The target was a DUF2288 domain-containing protein from Pseudomonadota, possibly just one of its domains.

Target sequence: MSVDTAGLKGKESMEEEKAKILGETAQIPWKDLQPWFAKGAVVNVSPELNLVDVAYALSIDDKERFERWTDENTVGAVTDAQALEWFDSNASLWAVVVRPWILVQVPAVE

Starting nanobody, numbered sequentially along the chain: QVQLQESGGGLVQPGGSLRLSCAASGTTRPIKLMGWYRQAPGKERELVASIQIQGLSIYAESVEGRFTISRDNVKNTLYLQMNSLKPEDTAMYYCRDYDSGSWGQGTQVTVSS

All structures and outcomes here are unverified predictions, computed rather than measured.

In round 1, the S50K/L56R/S57A form was predicted to perform far worse than the starting baseline. No reliable pose emerged. In CDR2, the binder's Leu56 had rested against the target's Leu22, Thr25 and Trp94, while both serines grazed Leu22. Two long, charged side chains probably suited this largely nonpolar patch poorly.

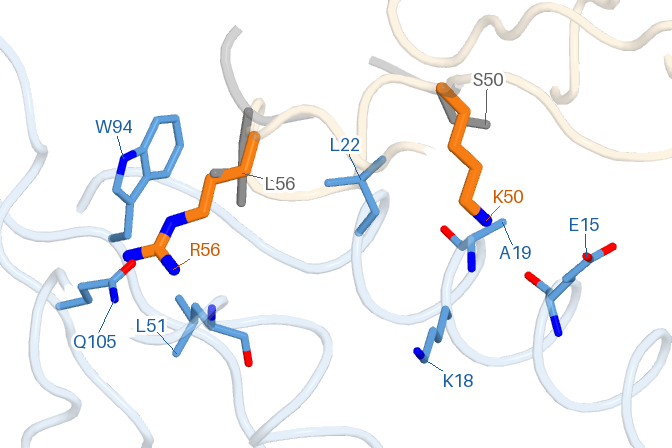
L56R and S50K overlaid on the earlier pose near target Leu22 and Trp94, with old side chains gray, new ones orange and target residues blue. Throughout, dashed lines are the polar contacts of just the one model drawn; the text goes by what most predictions agree on, which may be fewer bonds.

Checked in silico, round 2's L33F/I51F/G55S looked like a large downgrade. The complex became uncertain. In CDR1, the binder's Leu33 had lain against the target's helical Ala19 and Leu22, where a ring may have been too bulky.

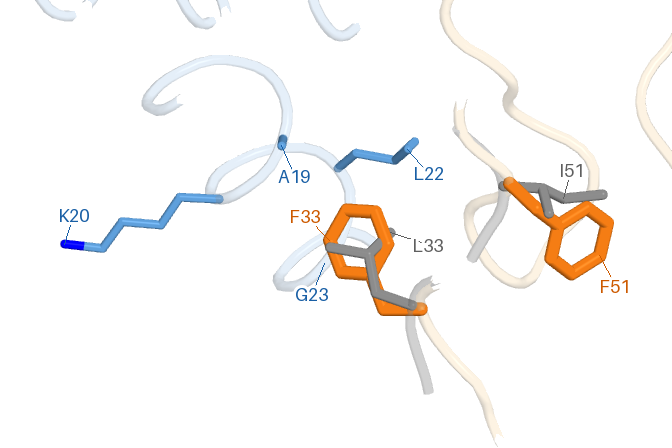
L33F and I51F overlaid on the earlier pose, beside target Ala19, Leu22 and Gly23.

In round 3, L33I/G55L was computed to be very unfavorable for binding. Again no pose was convincing. The binder's Gly55 had brushed the target's Trp94, and since both rounds replacing it went badly, the loop may have needed glycine's flexibility, though both also altered Leu33.

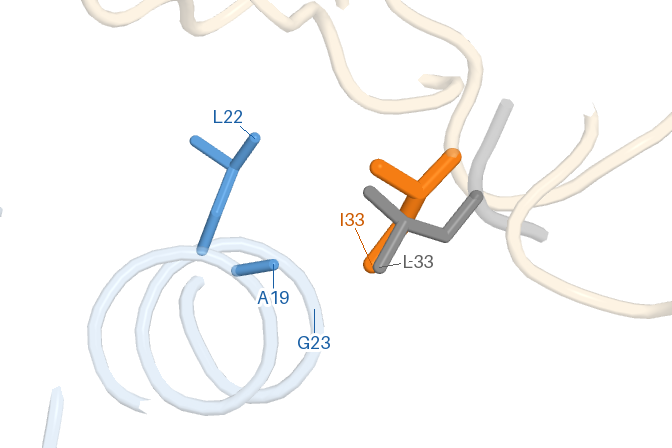
L33I beside target Ala19, Leu22 and Gly23.

Round 4's Q52N/S57T/I58V was predicted to outperform the baseline, and replaced it. The binder's Gln52 had hydrogen-bonded to the backbone of target Thr25. The shorter Asn52 gave up touching Trp94 but bonded to the backbones of both Leu22 and Thr25. The binder's Thr57 added a backbone hydrogen bond to target Asn50, while Val58 kept the target's Leu22 and Val52 but lost Lys18. The new bonds plausibly explained the gain.

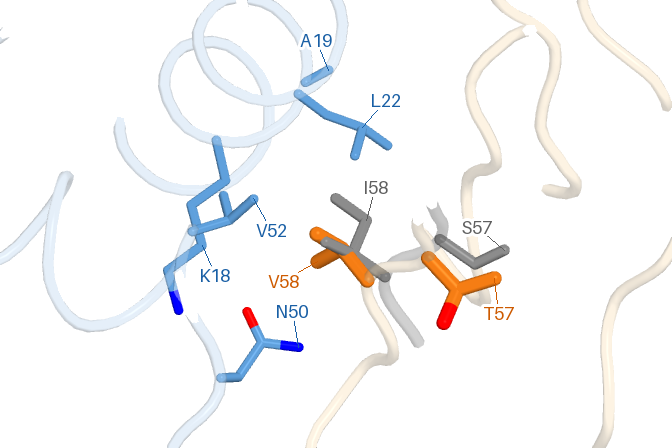
I58V and S57T near target Leu22, Asn50 and Val52.

In round 5, I53S/Y98L looked like a computed upgrade, and was carried forward. The binder's position 53 made no lasting contact either way, and in CDR3, Leu98 only grazed the target's Ala19, where tyrosine had packed. The binder's Val58 now reached target Lys18, but the contacts offered little further explanation.

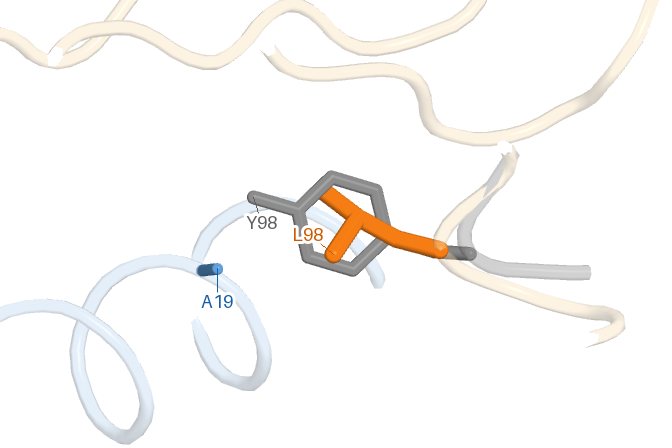
Y98L beside target Ala19.

Round 6's V58I/D99E/S100T was predicted to be unfavorable, so the baseline stood. The binder's Ile58 added target Ala19 to valine's partners, while positions 99 and 100 stayed out of steady contact. Touching more of the helix brought no evident benefit.

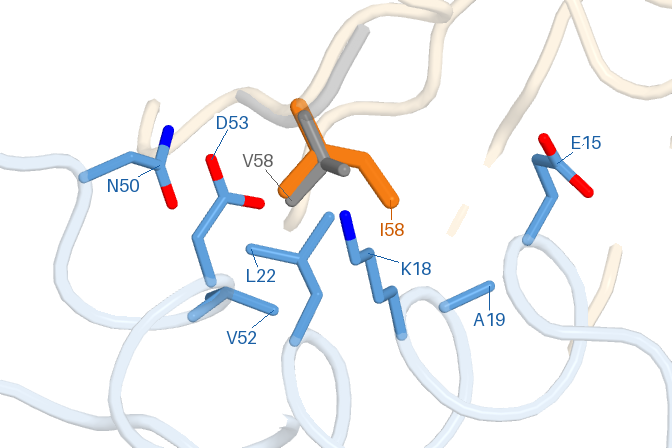
V58I among target Lys18, Ala19, Leu22 and Val52.

In round 7, the modelled N52V/L56M form fell far below the baseline. It had no trustworthy pose. Valine's side chain could not supply the binder's Asn52 hydrogen bonds to the target backbone, and flexible methionine may have fitted against target Trp94 less snugly than leucine.

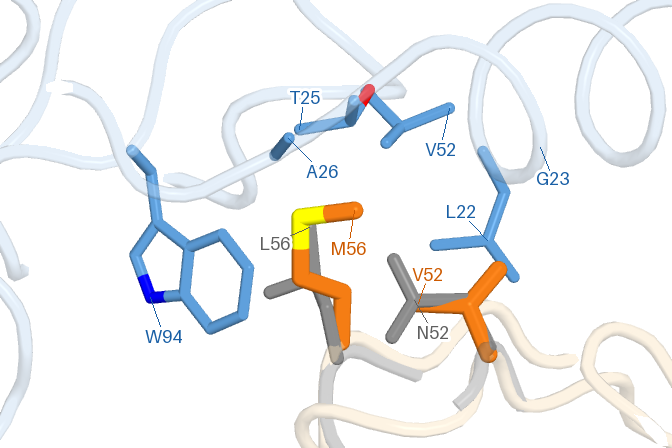
L56M and N52V overlaid on the earlier pose, near target Leu22, Thr25 and Trp94.

Checked computationally, round 8's K32R/L33I/V58I looked like a downgrade. The binder's Arg32 gained packing and a backbone hydrogen bond at target Gly23, and Ile33 retained leucine's contacts with Leu22 and Gly23. However, Ile58 lost the target's Leu22, which may have outweighed that gain.

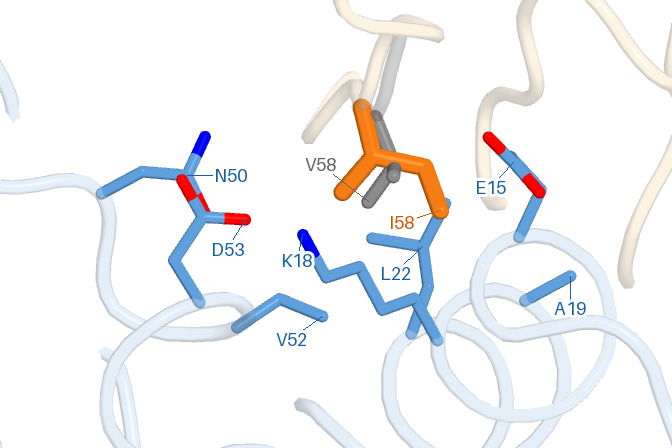
V58I near target Lys18, Leu22 and Val52.

In round 9, Q54W/V58L was computed to be unfavorable for binding. The binder's Gln54 had hydrogen-bonded to the backbone of Gln27, in a target strand. Tryptophan traded that bond for packing on Ala26 and Gln27, still touching Trp94. The binder's Leu58 kept valine's partners, but Thr57 lost its bond to target Asn50. Added bulk apparently did not repay two lost bonds.

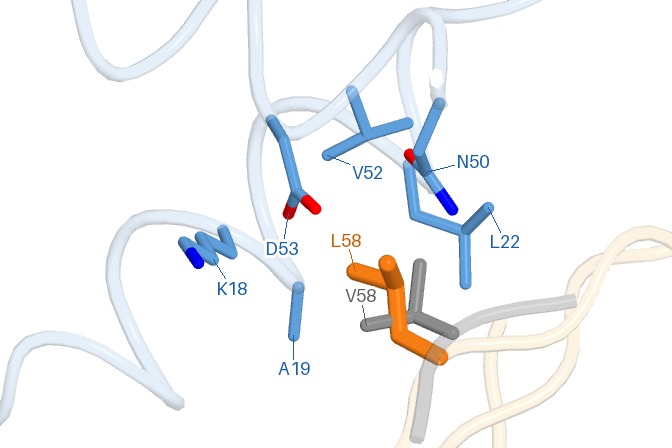
V58L near target Lys18, Leu22, Asn50 and Val52.

Round 10's S50T/Q54R was predicted to perform far worse than the baseline. The binder's Thr50 pressed on target Ala19 and Leu22, which serine had only skimmed, Arg54 bonded to Gln27 in place of the earlier backbone bond, and framework Ala60 reached target Glu15. But the binder's Asn52 lost both backbone bonds, suggesting that larger neighbors had displaced it.

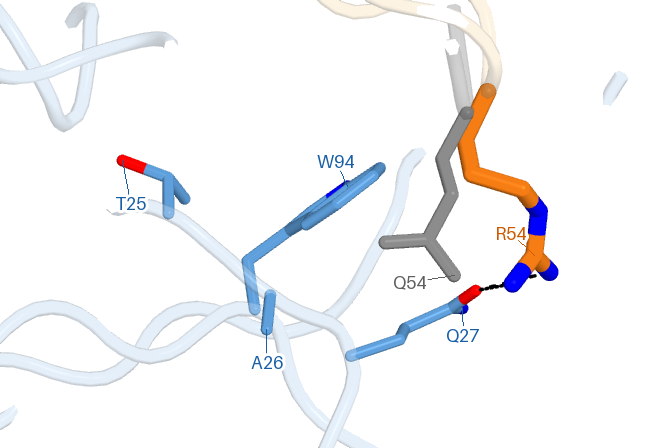
Q54R beside target Gln27 and Trp94.

In round 11, N52I/Q54Y looked like a steep computed downgrade. No dependable pose remained. Both binder amides that had bonded to the target backbone, at Leu22, Thr25 and Gln27, were gone, probably leaving little to align CDR2.

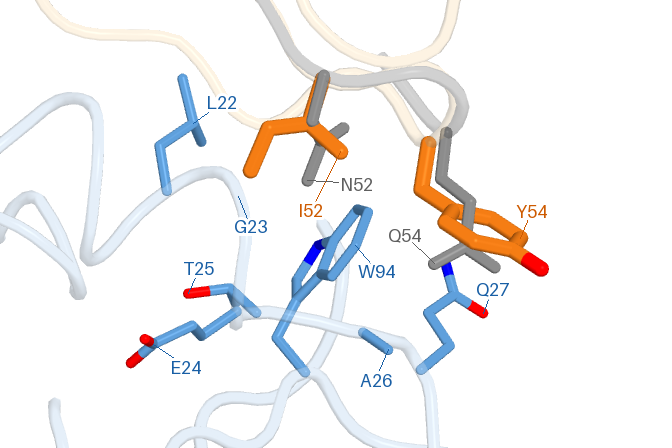
N52I and Q54Y overlaid on the earlier pose, near target Leu22, Thr25, Gln27 and Trp94.

Round 12's N52E/L56V/R96T was predicted to be strongly unfavorable. The binder's placement became unclear. Glutamate, unlike asparagine, could not donate hydrogen bonds to backbone carbonyls, and valine had less reach toward target Trp94. The binder's Arg96 had only brushed target Glu16.

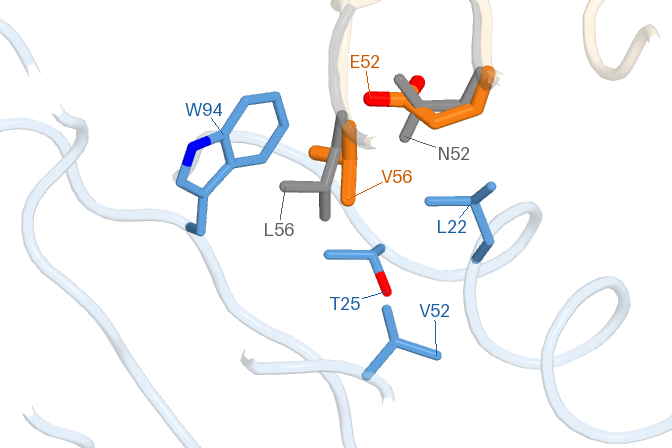
L56V and N52E overlaid on the earlier pose, near target Leu22, Thr25 and Trp94.

In round 13, the modelled R29F/T57S/L98Y form performed far below the baseline. The binder's position 29 made no steady contact, and Tyr98 packed on target Ala19 again. Three binder contacts disappeared, possibly accounting for the drop: position 57's bond to target Asn50, framework Tyr37's bond to Glu16, and Val58's packing on Lys18.

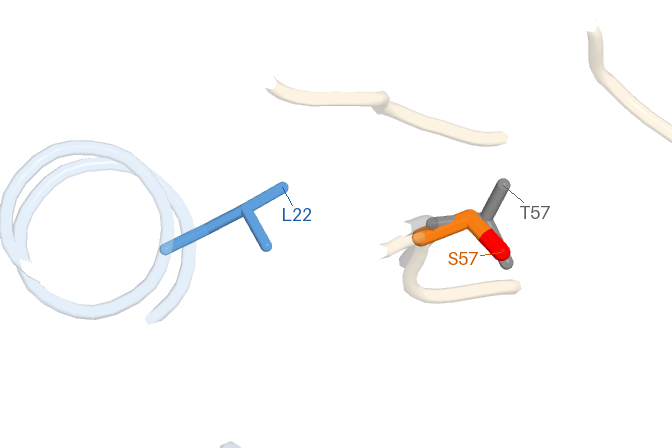
T57S beside target Leu22.

Checked in silico, round 14's S50R/L56I/L98M looked like a major downgrade. No credible pose was found. The binder's Ser50 had sat just off target Ala19 and Leu22, probably leaving no room for arginine, though reshaping Leu56 could also have contributed.

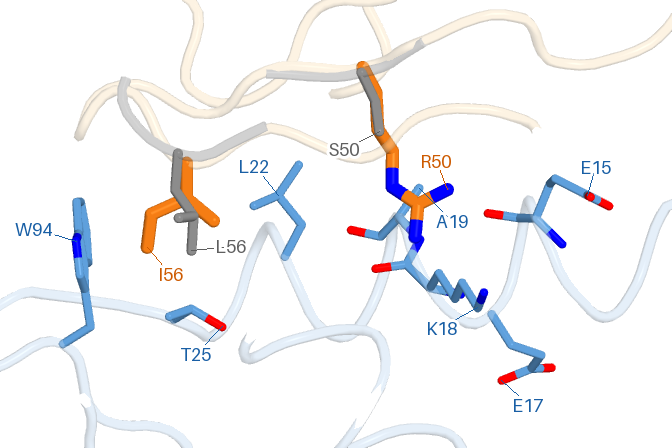
S50R and L56I overlaid on the earlier pose, near target Ala19, Leu22 and Trp94.

In round 15, Y59L/D99K was predicted to favor binding, and became the baseline. Neither binder position had made steady contact. Now Leu59 grazed target Glu15, Lys99 grazed Gly23, and the binder's Ala60 packed on Glu15. Exchanging a negative charge for a positive one may have suited this acidic target, but neither change was tested alone.

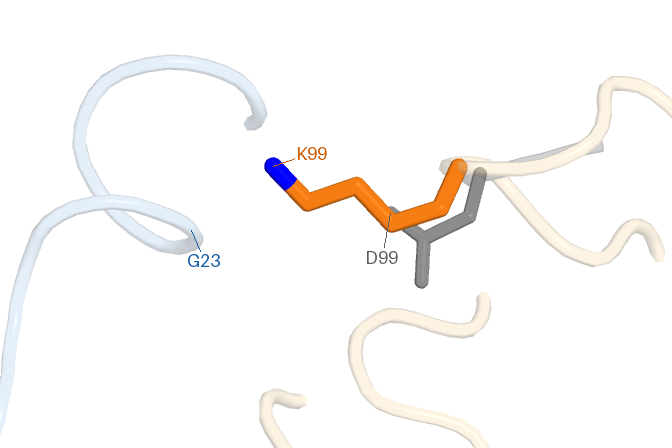
D99K near target Gly23.

Round 16's N52M/L59Y form was computed to fare far worse than the baseline. The binder adopted a different pose, with Met52 against the target's Trp36 and Val97 and Tyr59 making no lasting contact. Losing asparagine's backbone bonds may have released it from the original site.

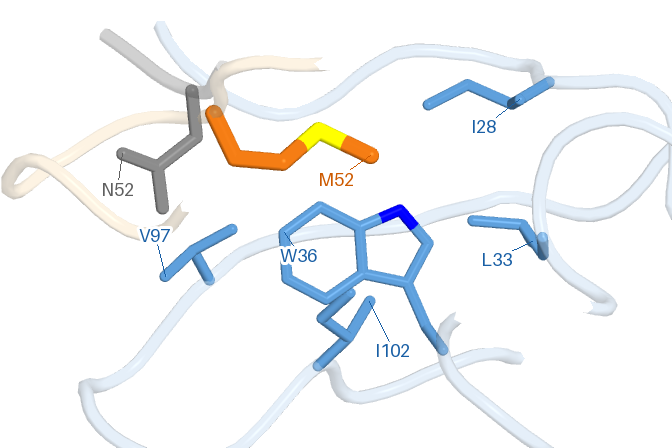
N52M near target Trp36 and Val97, with the old binder overlaid on the new pose.

In round 17, N52Q/V58I looked like a computed downgrade. The binder's Ile58 kept valine's partners, while Gln52 regained target Trp94 and held the bond to Thr25, but lost the one to Leu22. The longer amide seemed to fit this backbone less well.

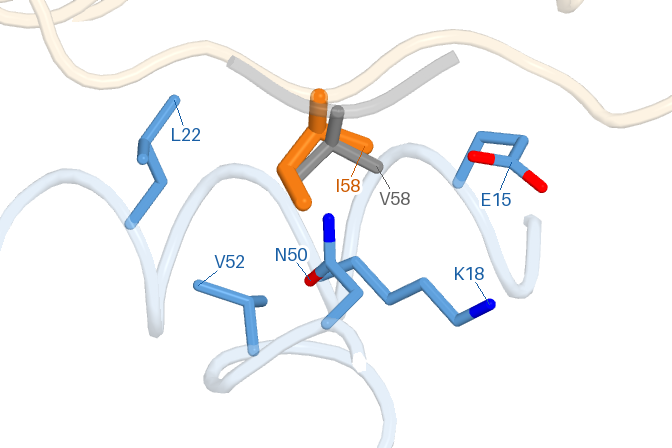
V58I among target Lys18, Leu22 and Val52.

Round 18's S50H/L98Y was predicted to be highly unfavorable. The pose was unresolved. Both binder residues had lightly touched target Ala19. Since Tyr98 had been accommodated in earlier poses, crowding by histidine was the likelier cause.

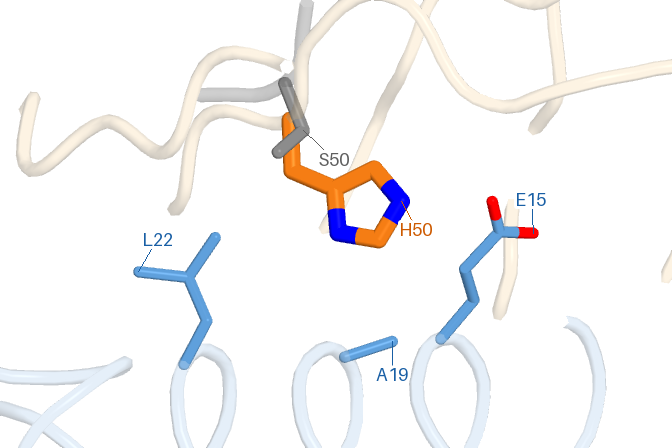
S50H near target Glu15, Ala19 and Leu22.

In round 19, the L33Y/Q54K/V58L form was predicted to perform far worse than the baseline. It gave no reliable complex. A ring replaced the binder's Leu33 against target Leu22 and Gly23, lysine replaced the amide bonded to Gln27, and position 58 grew. Any of these could have disturbed the fit.

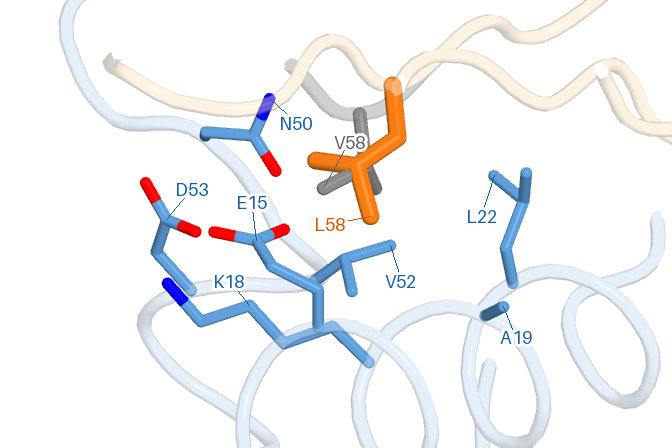
V58L near target Lys18, Leu22 and Val52.

The best design therefore came from round 15 and carried Q52N/I53S/S57T/I58V/Y59L/Y98L/D99K. It was predicted to be far better than the start, with a confidently modelled interface.

Final sequence: QVQLQESGGGLVQPGGSLRLSCAASGTTRPIKLMGWYRQAPGKERELVASINSQGLTVLAESVEGRFTISRDNVKNTLYLQMNSLKPEDTAMYYCRDLKSGSWGQGTQVTVSS

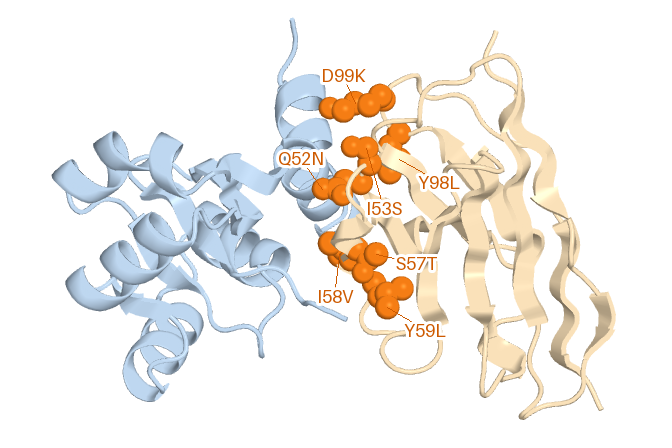
The whole final complex, with the target pale blue, the binder pale orange and side chains differing from the start as orange spheres.

Overall, the predictions favored a binder that surrounded the target's Leu22 with modest aliphatic side chains: Leu33, Leu56, which also covered target Trp94, and Val58, which also met target Lys18 and Val52. They favored neutral amides facing the target backbone, with Asn52 bonding to Leu22 and Thr25, and Gln54 to Gln27. The binder's Thr57 added a backbone bond to target Asn50, while framework Tyr37 bonded to Glu16, Leu47 packed on Glu15 and Glu16, and Ala60 rested on Glu15.

Because changes always came in groups, single-position preferences remained inferences. Still, the predictions argued against enlarging the binder's Ser50 or Val58, putting rings at 33, replacing Gln54, Gly55 or Leu56, and placing nonpolar or acidic residues at 52. They favored preserving the hydrogen bonds to the target's backbone over adding bulk.